Target, an aldehyde dehydrogenase from Alcaligenaceae (possibly a single domain of it): MAIFKVSARDGSVSLVIRARCISCARQIAVQRSPSTEVRLWRDPARSAVTLIENPEQYGYLREGRQGFIERIQHG

Starting design, an 88-residue minibinder: NLKISDFLSKEQIQRVINLIESRLKKGVSSIEIFHDVAEFVEEILGDVEEADEAMAALYDEVDEEYGPKNFNEFIKSMLAYLKERRNQ

The two are predicted to dock like this:
Amino acid sequence: MAIFKVSARDGSVSLVIRARCISCARQIAVQRSPSTEVRLWRDPARSAVTLIENPEQYGYLREGRQGFIERIQHG
Amino acid sequence: NLKISDFLSKEQIQRVINLIESRLKKGVSSIEIFHDVAEFVEEILGDVEEADEAMAALYDEVDEEYGPKNFNEFIKSMLAYLKERRNQ
């Protein structure tokens, strides 16, 4: 598994997700977020998915099932 | 706008169809099938950004053509959509 950060491009919110791939992370984001956010998390123009290269530095474990880890509100 | 056929050849679309059908026959849940497809498209394309766009296009086209549905019906709609694109 990998740890992804799925970030709204407007900088308002990010999600930390363990997933097999980028689009898997987006689908978990959709499933764990309000239905009003479906287009936010599915659309690459509105949100970005980035790999967290050293997730252990932040206390995130790569081992485990796919799943939602946390939601980070900014600002 | 962009369609799955902009990213995958007919042969590659057939490989995705085979994957979905194989997983459905084995009783794999629809959410796991979606994750299997997403990972497979990333492997086929070899580029994470292109795969991200391909899966977004696939999702949007299926949703537009068949409407919003529960996830089990979404996977069946995806399968039907891919078969149409393979045949064109």
């Amino acid at each position: 598994m990998a740890i992804f950060k799925v970030s709204a491009r407007d900088g308002s919110v990010s999600l930390v997700i363990r997933a097999r791939c980028i689009s898997c992370a987006r689908q978990i984001a959709v499933q764990r977020s309000p239905s009003t956010e479906v287009r936010l998390w599915r659309d690459p123009a509105r949100s970005a998915v980035t790999l967290i290269e050293n997730p252990e530095q932040y206390g995130y474990l790569r081992e485990g099932r796919q799943g939602f880890i946390e939601r980070i509100q900014h600002g | 706008n962009l369609k799955i056929s902009d990213f995958l050849s007919k042969e590659q679309i057939q490989r995705v169809i085979n994957l979905i059908e194989s997983r459905l026959k084995k009783g794999v849940s629809s959410i796991e099938i979606f994750h299997d497809v997403a990972e497979f498209v990333e492997e086929i394309l070899g580029d994470v950004e292109e795969a991200d766009e391909a899966m977004a296009a696939l999702y949007d086209e299926v949703d537009e053509e068949y409407g919003p549905k529960n996830f089990n019906e979404f996977i069946k709609s995806m399968l039907a959509y891919l078969k149409e694109r393979r045949n064109q």

The site comprises target R20 and C21, the helical stretch from I22 to Q31, a second patch from R39 to A45, and Q66. Binder helix 2 faces target R20, C24, Q27 and I28, while helix 3 extends from target I22 and R26 to P44, R42 and R39. All structures and effects described here are computed, and none is measured experimentally.

## Mutant 1: M55->Q/A56->S

In binder helix 3, M55 rests against target S23 and A56 against target P44. With both made polar, the mutant underperforms the starting design in silico by a wide margin. It cannot be placed reliably on the target. This part of the helix probably needs a nonpolar surface, although the two substitutions cannot be judged separately.

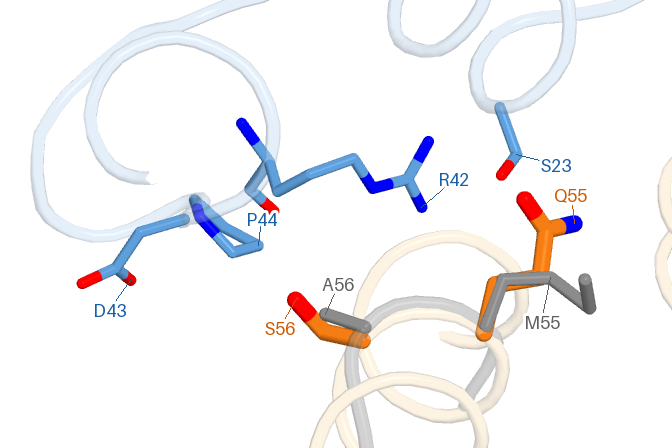
M55->Q/A56->S overlaid on the earlier design's pose, with old side chains in gray, new ones in orange and target S23, R42, D43 and P44 in blue. These views use one predicted model apiece and draw its polar contacts as dashes; some don't hold up in repeat predictions, and the text doesn't count them.

## Mutant 2: D63->E

This substitution lengthens an acidic side chain in helix 3 that only grazes target R39. The predicted effect is strongly negative, and no dependable binding mode emerges. The marginal original contact does not explain so large a loss.

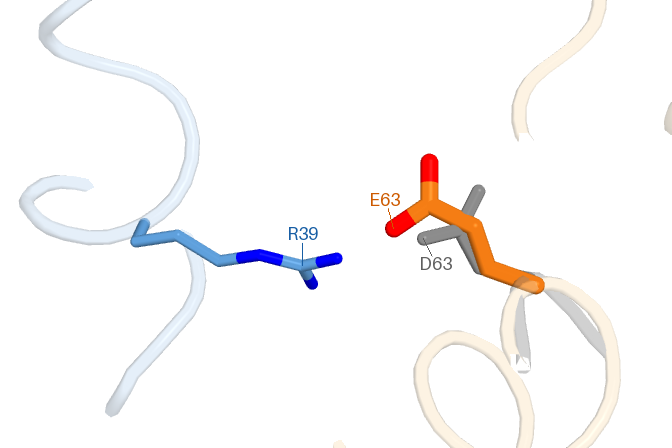
D63->E overlaid on the earlier design's pose, with target R39.

## Mutant 3: H35->V

Binder H35, in helix 2, lies among target R20, C24, I28 and Q66. Valine in its place underperforms heavily in silico, leaving the binder's position uncertain. A short, branched side chain probably lacks both the reach and the polar groups that suit this mixed surface.

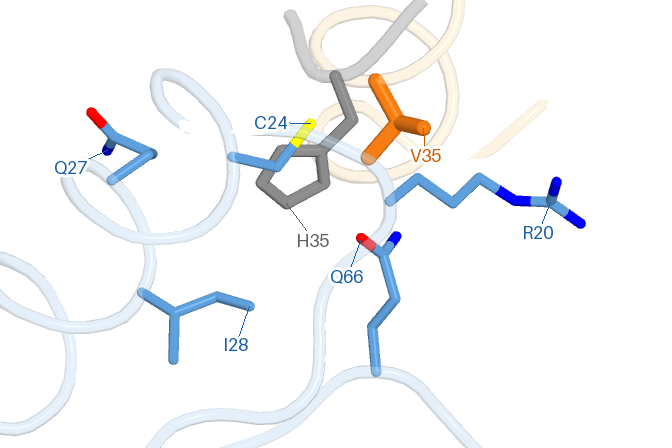
H35->V with target R20, C24, Q27, I28 and Q66.

## Mutant 4: E42->V

Valine replaces a helix 2 glutamate that brushes target C21 and I22. The predicted effect is large and negative, with no well-defined complex. The glutamate may offer a useful polar group, or valine may suit the helix poorly, but the light contacts establish neither.

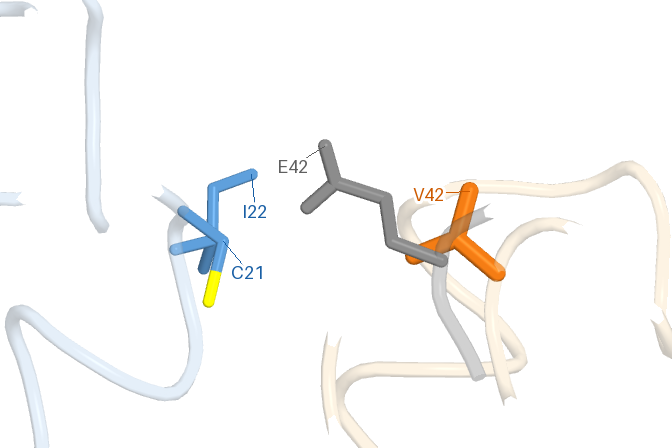
E42->V with target C21 and I22.

## Mutant 5: D63->Y/A80->E

Binder D63 lies just within reach of target R39, whereas A80, in helix 4, has no lasting contact with the target. The double mutant outperforms the starting design in silico, and both substitutions are carried forward. Neither new residue engages the target consistently, so the contacts do not reveal why the pair helps or which member is responsible.

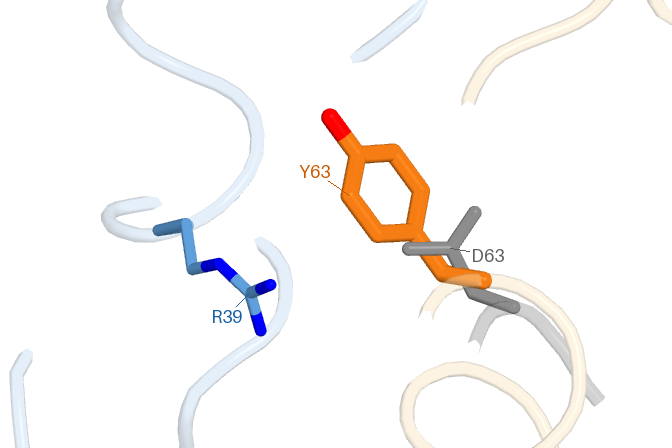
D63->Y, one of the two substitutions, with target R39.

## Mutant 6: A38->V

The small A38 of binder helix 2 sits against target S23. Enlarged to valine, it yields a mutant that greatly underperforms the best design so far in silico. No reliable placement is found, possibly because the extra methyl groups crowd a spot where the two helices approach closely.

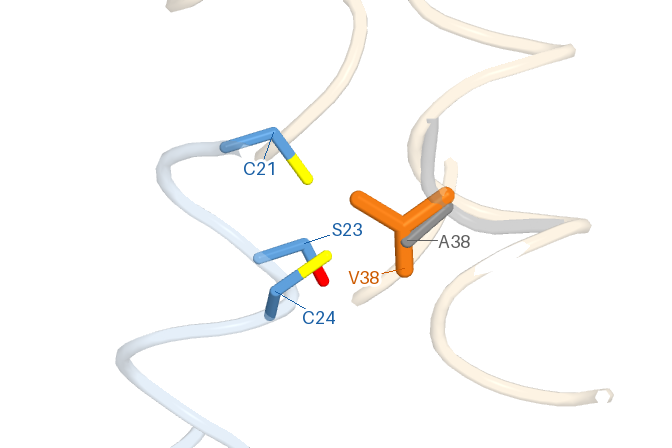
A38->V overlaid on the earlier design's pose, with target C21, S23 and C24.

## Mutant 7: F34->L

Leucine replaces the helix 2 phenylalanine that leans on target Q27. A strongly negative predicted effect follows, and the binding mode becomes uncertain. Hydrophobicity alone appears insufficient, perhaps because a flat ring fits against the glutamine better than a branched chain does.

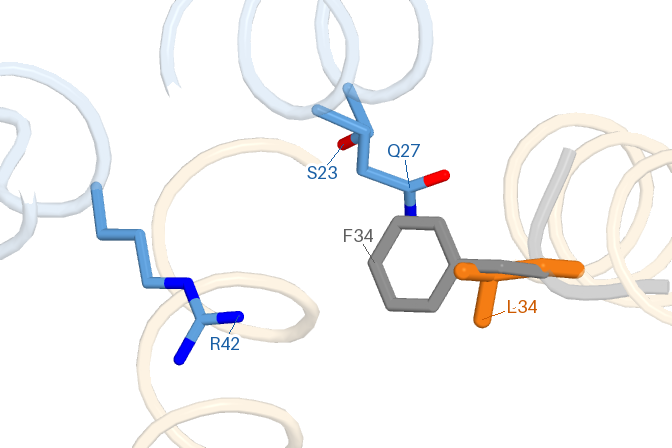
F34->L with target S23, Q27 and R42.

## Mutant 8: H35->M/E39->R

In the best design so far, H35 touches target C24, Q27, I28 and Q66, and E39 forms a salt bridge with target R20. The mutant underperforms severely in silico and has no trustworthy docked structure. Losing the histidine ring and placing a positive charge beside target R20 are both plausible causes.

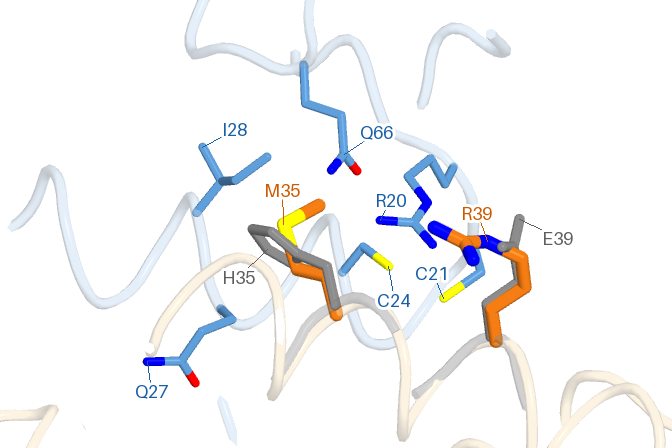
H35->M/E39->R overlaid on the earlier design's pose, with target R20, C21, C24, Q27, I28 and Q66.

## Mutant 9: E53->W

Binder E53, in helix 3, contacts P44 in a target loop. With tryptophan here, the predicted effect is strongly positive, and the substitution is kept. W53 covers both target P44 and A45, while binder E42 gains a hydrogen bond to the backbone of target I22. The broad indole ring probably complements the nonpolar proline and alanine better than a carboxylate does.

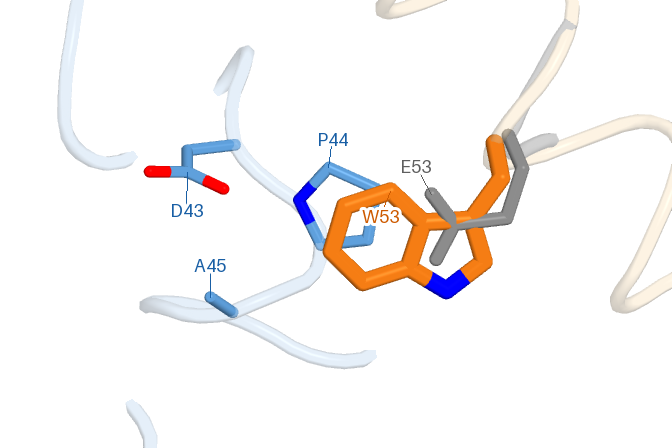
E53->W with target D43, P44 and A45.

## Mutant 10: F34->I

The binder ring lying against target Q27 is exchanged for isoleucine. In silico, this mutant underperforms the best design so far by a large margin. I34 scarcely reaches target Q27, which, together with the leucine result, suggests that aliphatic side chains cannot reproduce the ring's fit.

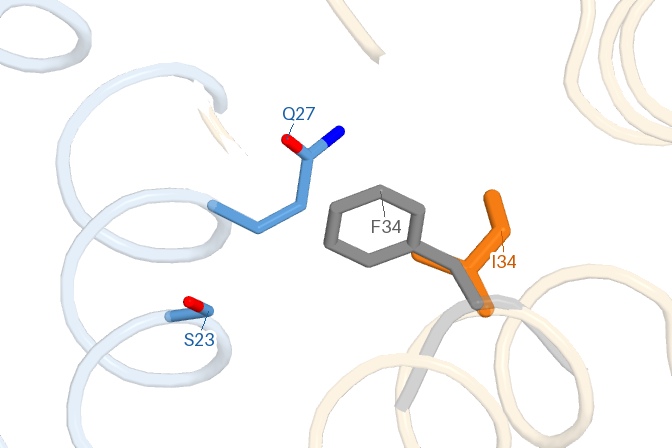
F34->I with target S23 and Q27.

## Mutant 11: H35->D/W53->R

Charged residues replace H35, which contacts target C24, Q27 and Q66, and W53, which covers target P44 and A45. Their joint predicted effect is strongly negative. D35 touches target C24, forms a salt bridge with target R20 and hydrogen-bonds to target Q66, but R53 finds no stable partner. Binder E32 also loses its salt bridge, E42 its backbone hydrogen bond and D52 its contact with target P44. The new polar interactions apparently cannot offset these losses and the removal of both rings.

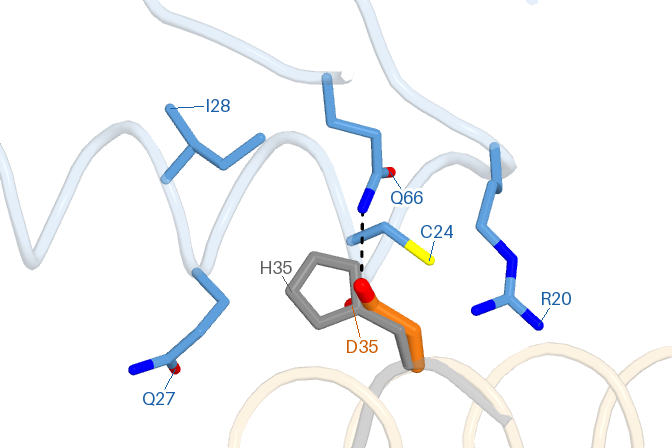
H35->D, one of the two substitutions, with target R20, C24, Q27, I28 and Q66.

## Mutant 12: D36->N

Binder D36, in helix 2, forms a salt bridge with target R20, and asparagine retains its shape without the charge. The mutant underperforms in silico. N36 only skims target R20, binder H35 loses contact with target Q27, and the hydrogen bond from binder E42 disappears. New contacts from binder E39 to target C21 and binder E64 to target R39 do not compensate, suggesting that the charge at position 36 matters.

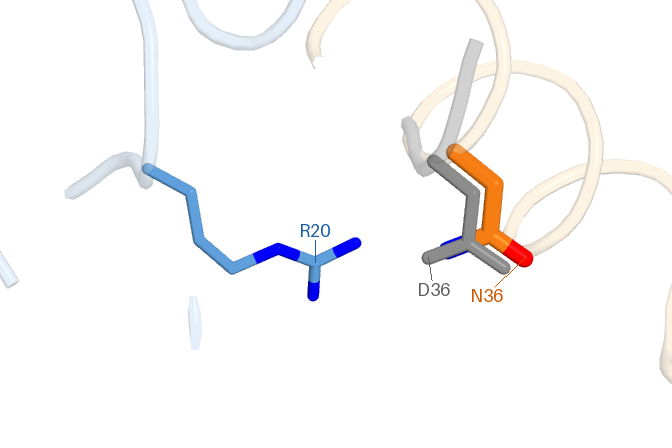
D36->N with target R20.

## Mutant 13: E42->Y/A56->W

Binder E42 touches target C21 and hydrogen-bonds to the backbone of target I22, while A56 meets target P44. Placing aromatic residues at both positions has a large negative predicted effect. W56 spreads over target R42, D43 and P44, but Y42 makes no persistent contact, and binder D52 no longer rests against target R26. The lost hydrogen bond, excess bulk at position 56, or both may be responsible.

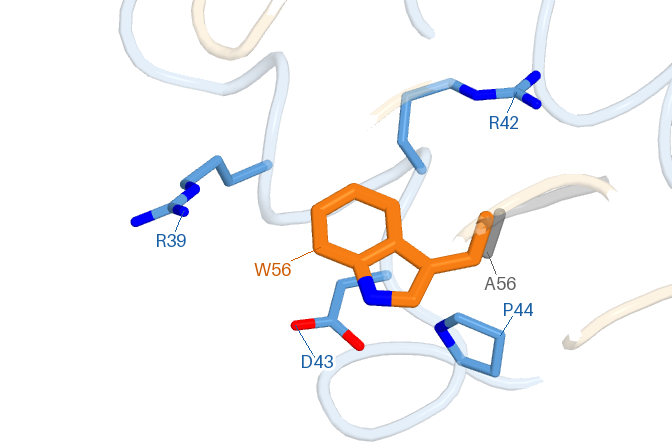
A56->W, one of the two substitutions, with target R39, R42, D43 and P44.

## Mutant 14: Y63->E

Glutamate replaces binder Y63, which has no consistent partner on the target. The mutant outperforms the best design so far in silico and takes its place. E63 likewise makes no lasting contact, and binder D52 loses its packing against target R26 while keeping the salt bridge, so the contacts leave the gain unexplained. Glutamate here fares far worse than aspartate in mutant 2, which lacks W53 and E80, so its value may depend on the surrounding sequence.

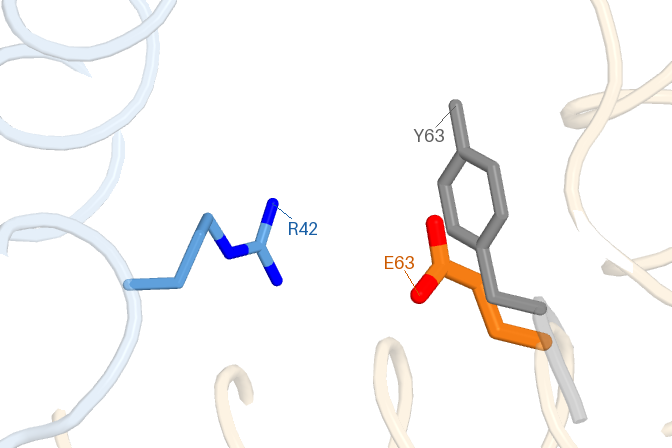
Y63->E with target R42.

## Mutant 15: F34->Y

This substitution adds a hydroxyl to the binder ring that meets target Q27. The predicted effect is about neutral, and F34 is retained. Y34 preserves the contact, and binder F71 also settles against target Q27. Set beside leucine and isoleucine, tyrosine points to the aromatic ring as the important feature.

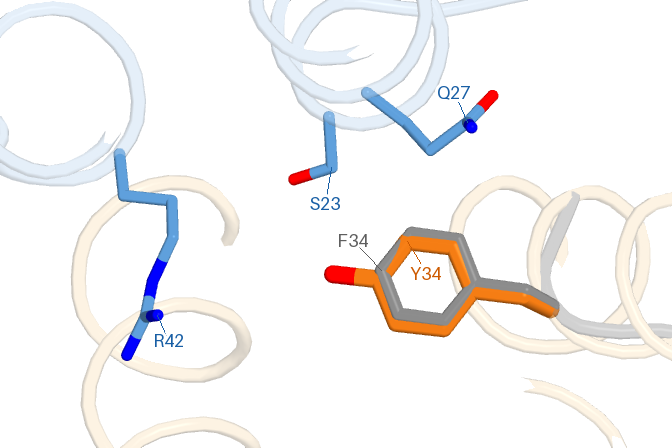
F34->Y with target S23, Q27 and R42.

## Mutant 16: Y59->G

Binder Y59, in helix 3, lies along target R42. Stripped of this side chain, the mutant underperforms sharply in silico. G59 makes a backbone hydrogen bond with target R42, binder H35 trades its contacts with target Q27 for one with R20, and binder F71 meets target Q27. The loss probably reflects the missing ring against the arginine, and glycine may also loosen the helix.

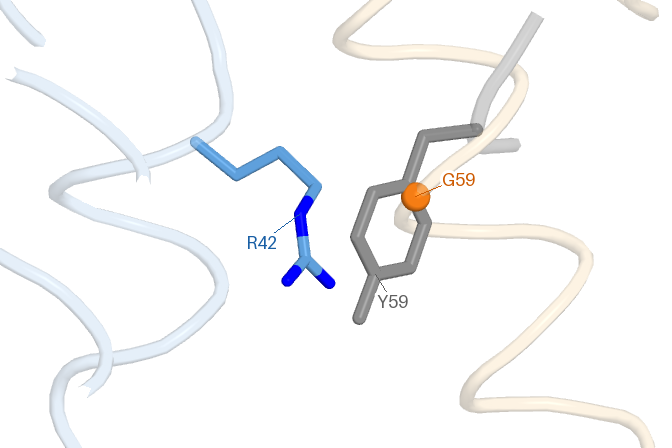
Y59->G with target R42.

## The resulting design

Mutant 14 is the best design overall: NLKISDFLSKEQIQRVINLIESRLKKGVSSIEIFHDVAEFVEEILGDVEEADWAMAALYDEVEEEYGPKNFNEFIKSMLEYLKERRNQ

It carries E53->W/D63->E/A80->E relative to the starting design, which it far outperforms in silico, and its interface is predicted with confidence.

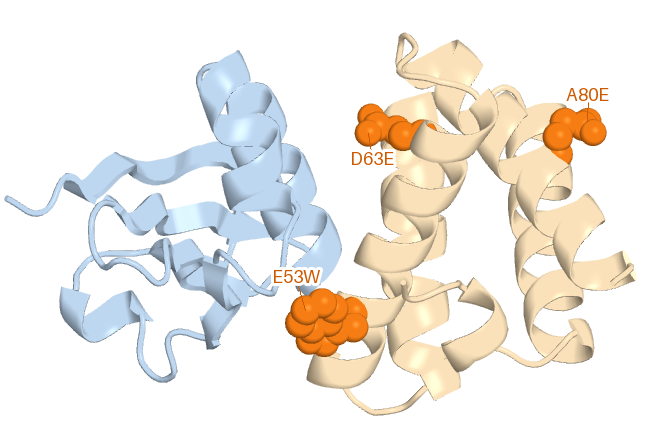
The final complex, with the target in pale blue, the binder in pale orange and the side chains of E53->W/D63->E/A80->E as orange spheres.

## What the target wants from a binder

The predictions favor a binder that offers acidic side chains to the target's arginines. Binder E32, D36 and E39 surround target R20, while D52 pairs with target R26 and D60 with target R39. Of these, only D36 is tested alone, and removing its charge is unfavorable.

Rings carry much of the remaining modelled interface: phenylalanine or tyrosine at binder position 34 against target Q27, histidine at 35 hydrogen-bonding to target Q27 and Q66, tryptophan at 53 over target P44 and A45, and tyrosine at 59 along target R42. Alanine is favored over valine at 38, as is glutamate at 42. The nonpolar binder residues V48, M55 and A56 meet target I22, S23 and P44, respectively, although their individual contributions are not isolated.

The predictions argue against branched aliphatic residues at binder positions 34, 35, 38 and 42, and against glycine at 59. On the weaker evidence of paired substitutions, they also disfavor positive charge at 39 or 53, polar residues at 55 and 56, and a bulky ring at 42 or 56.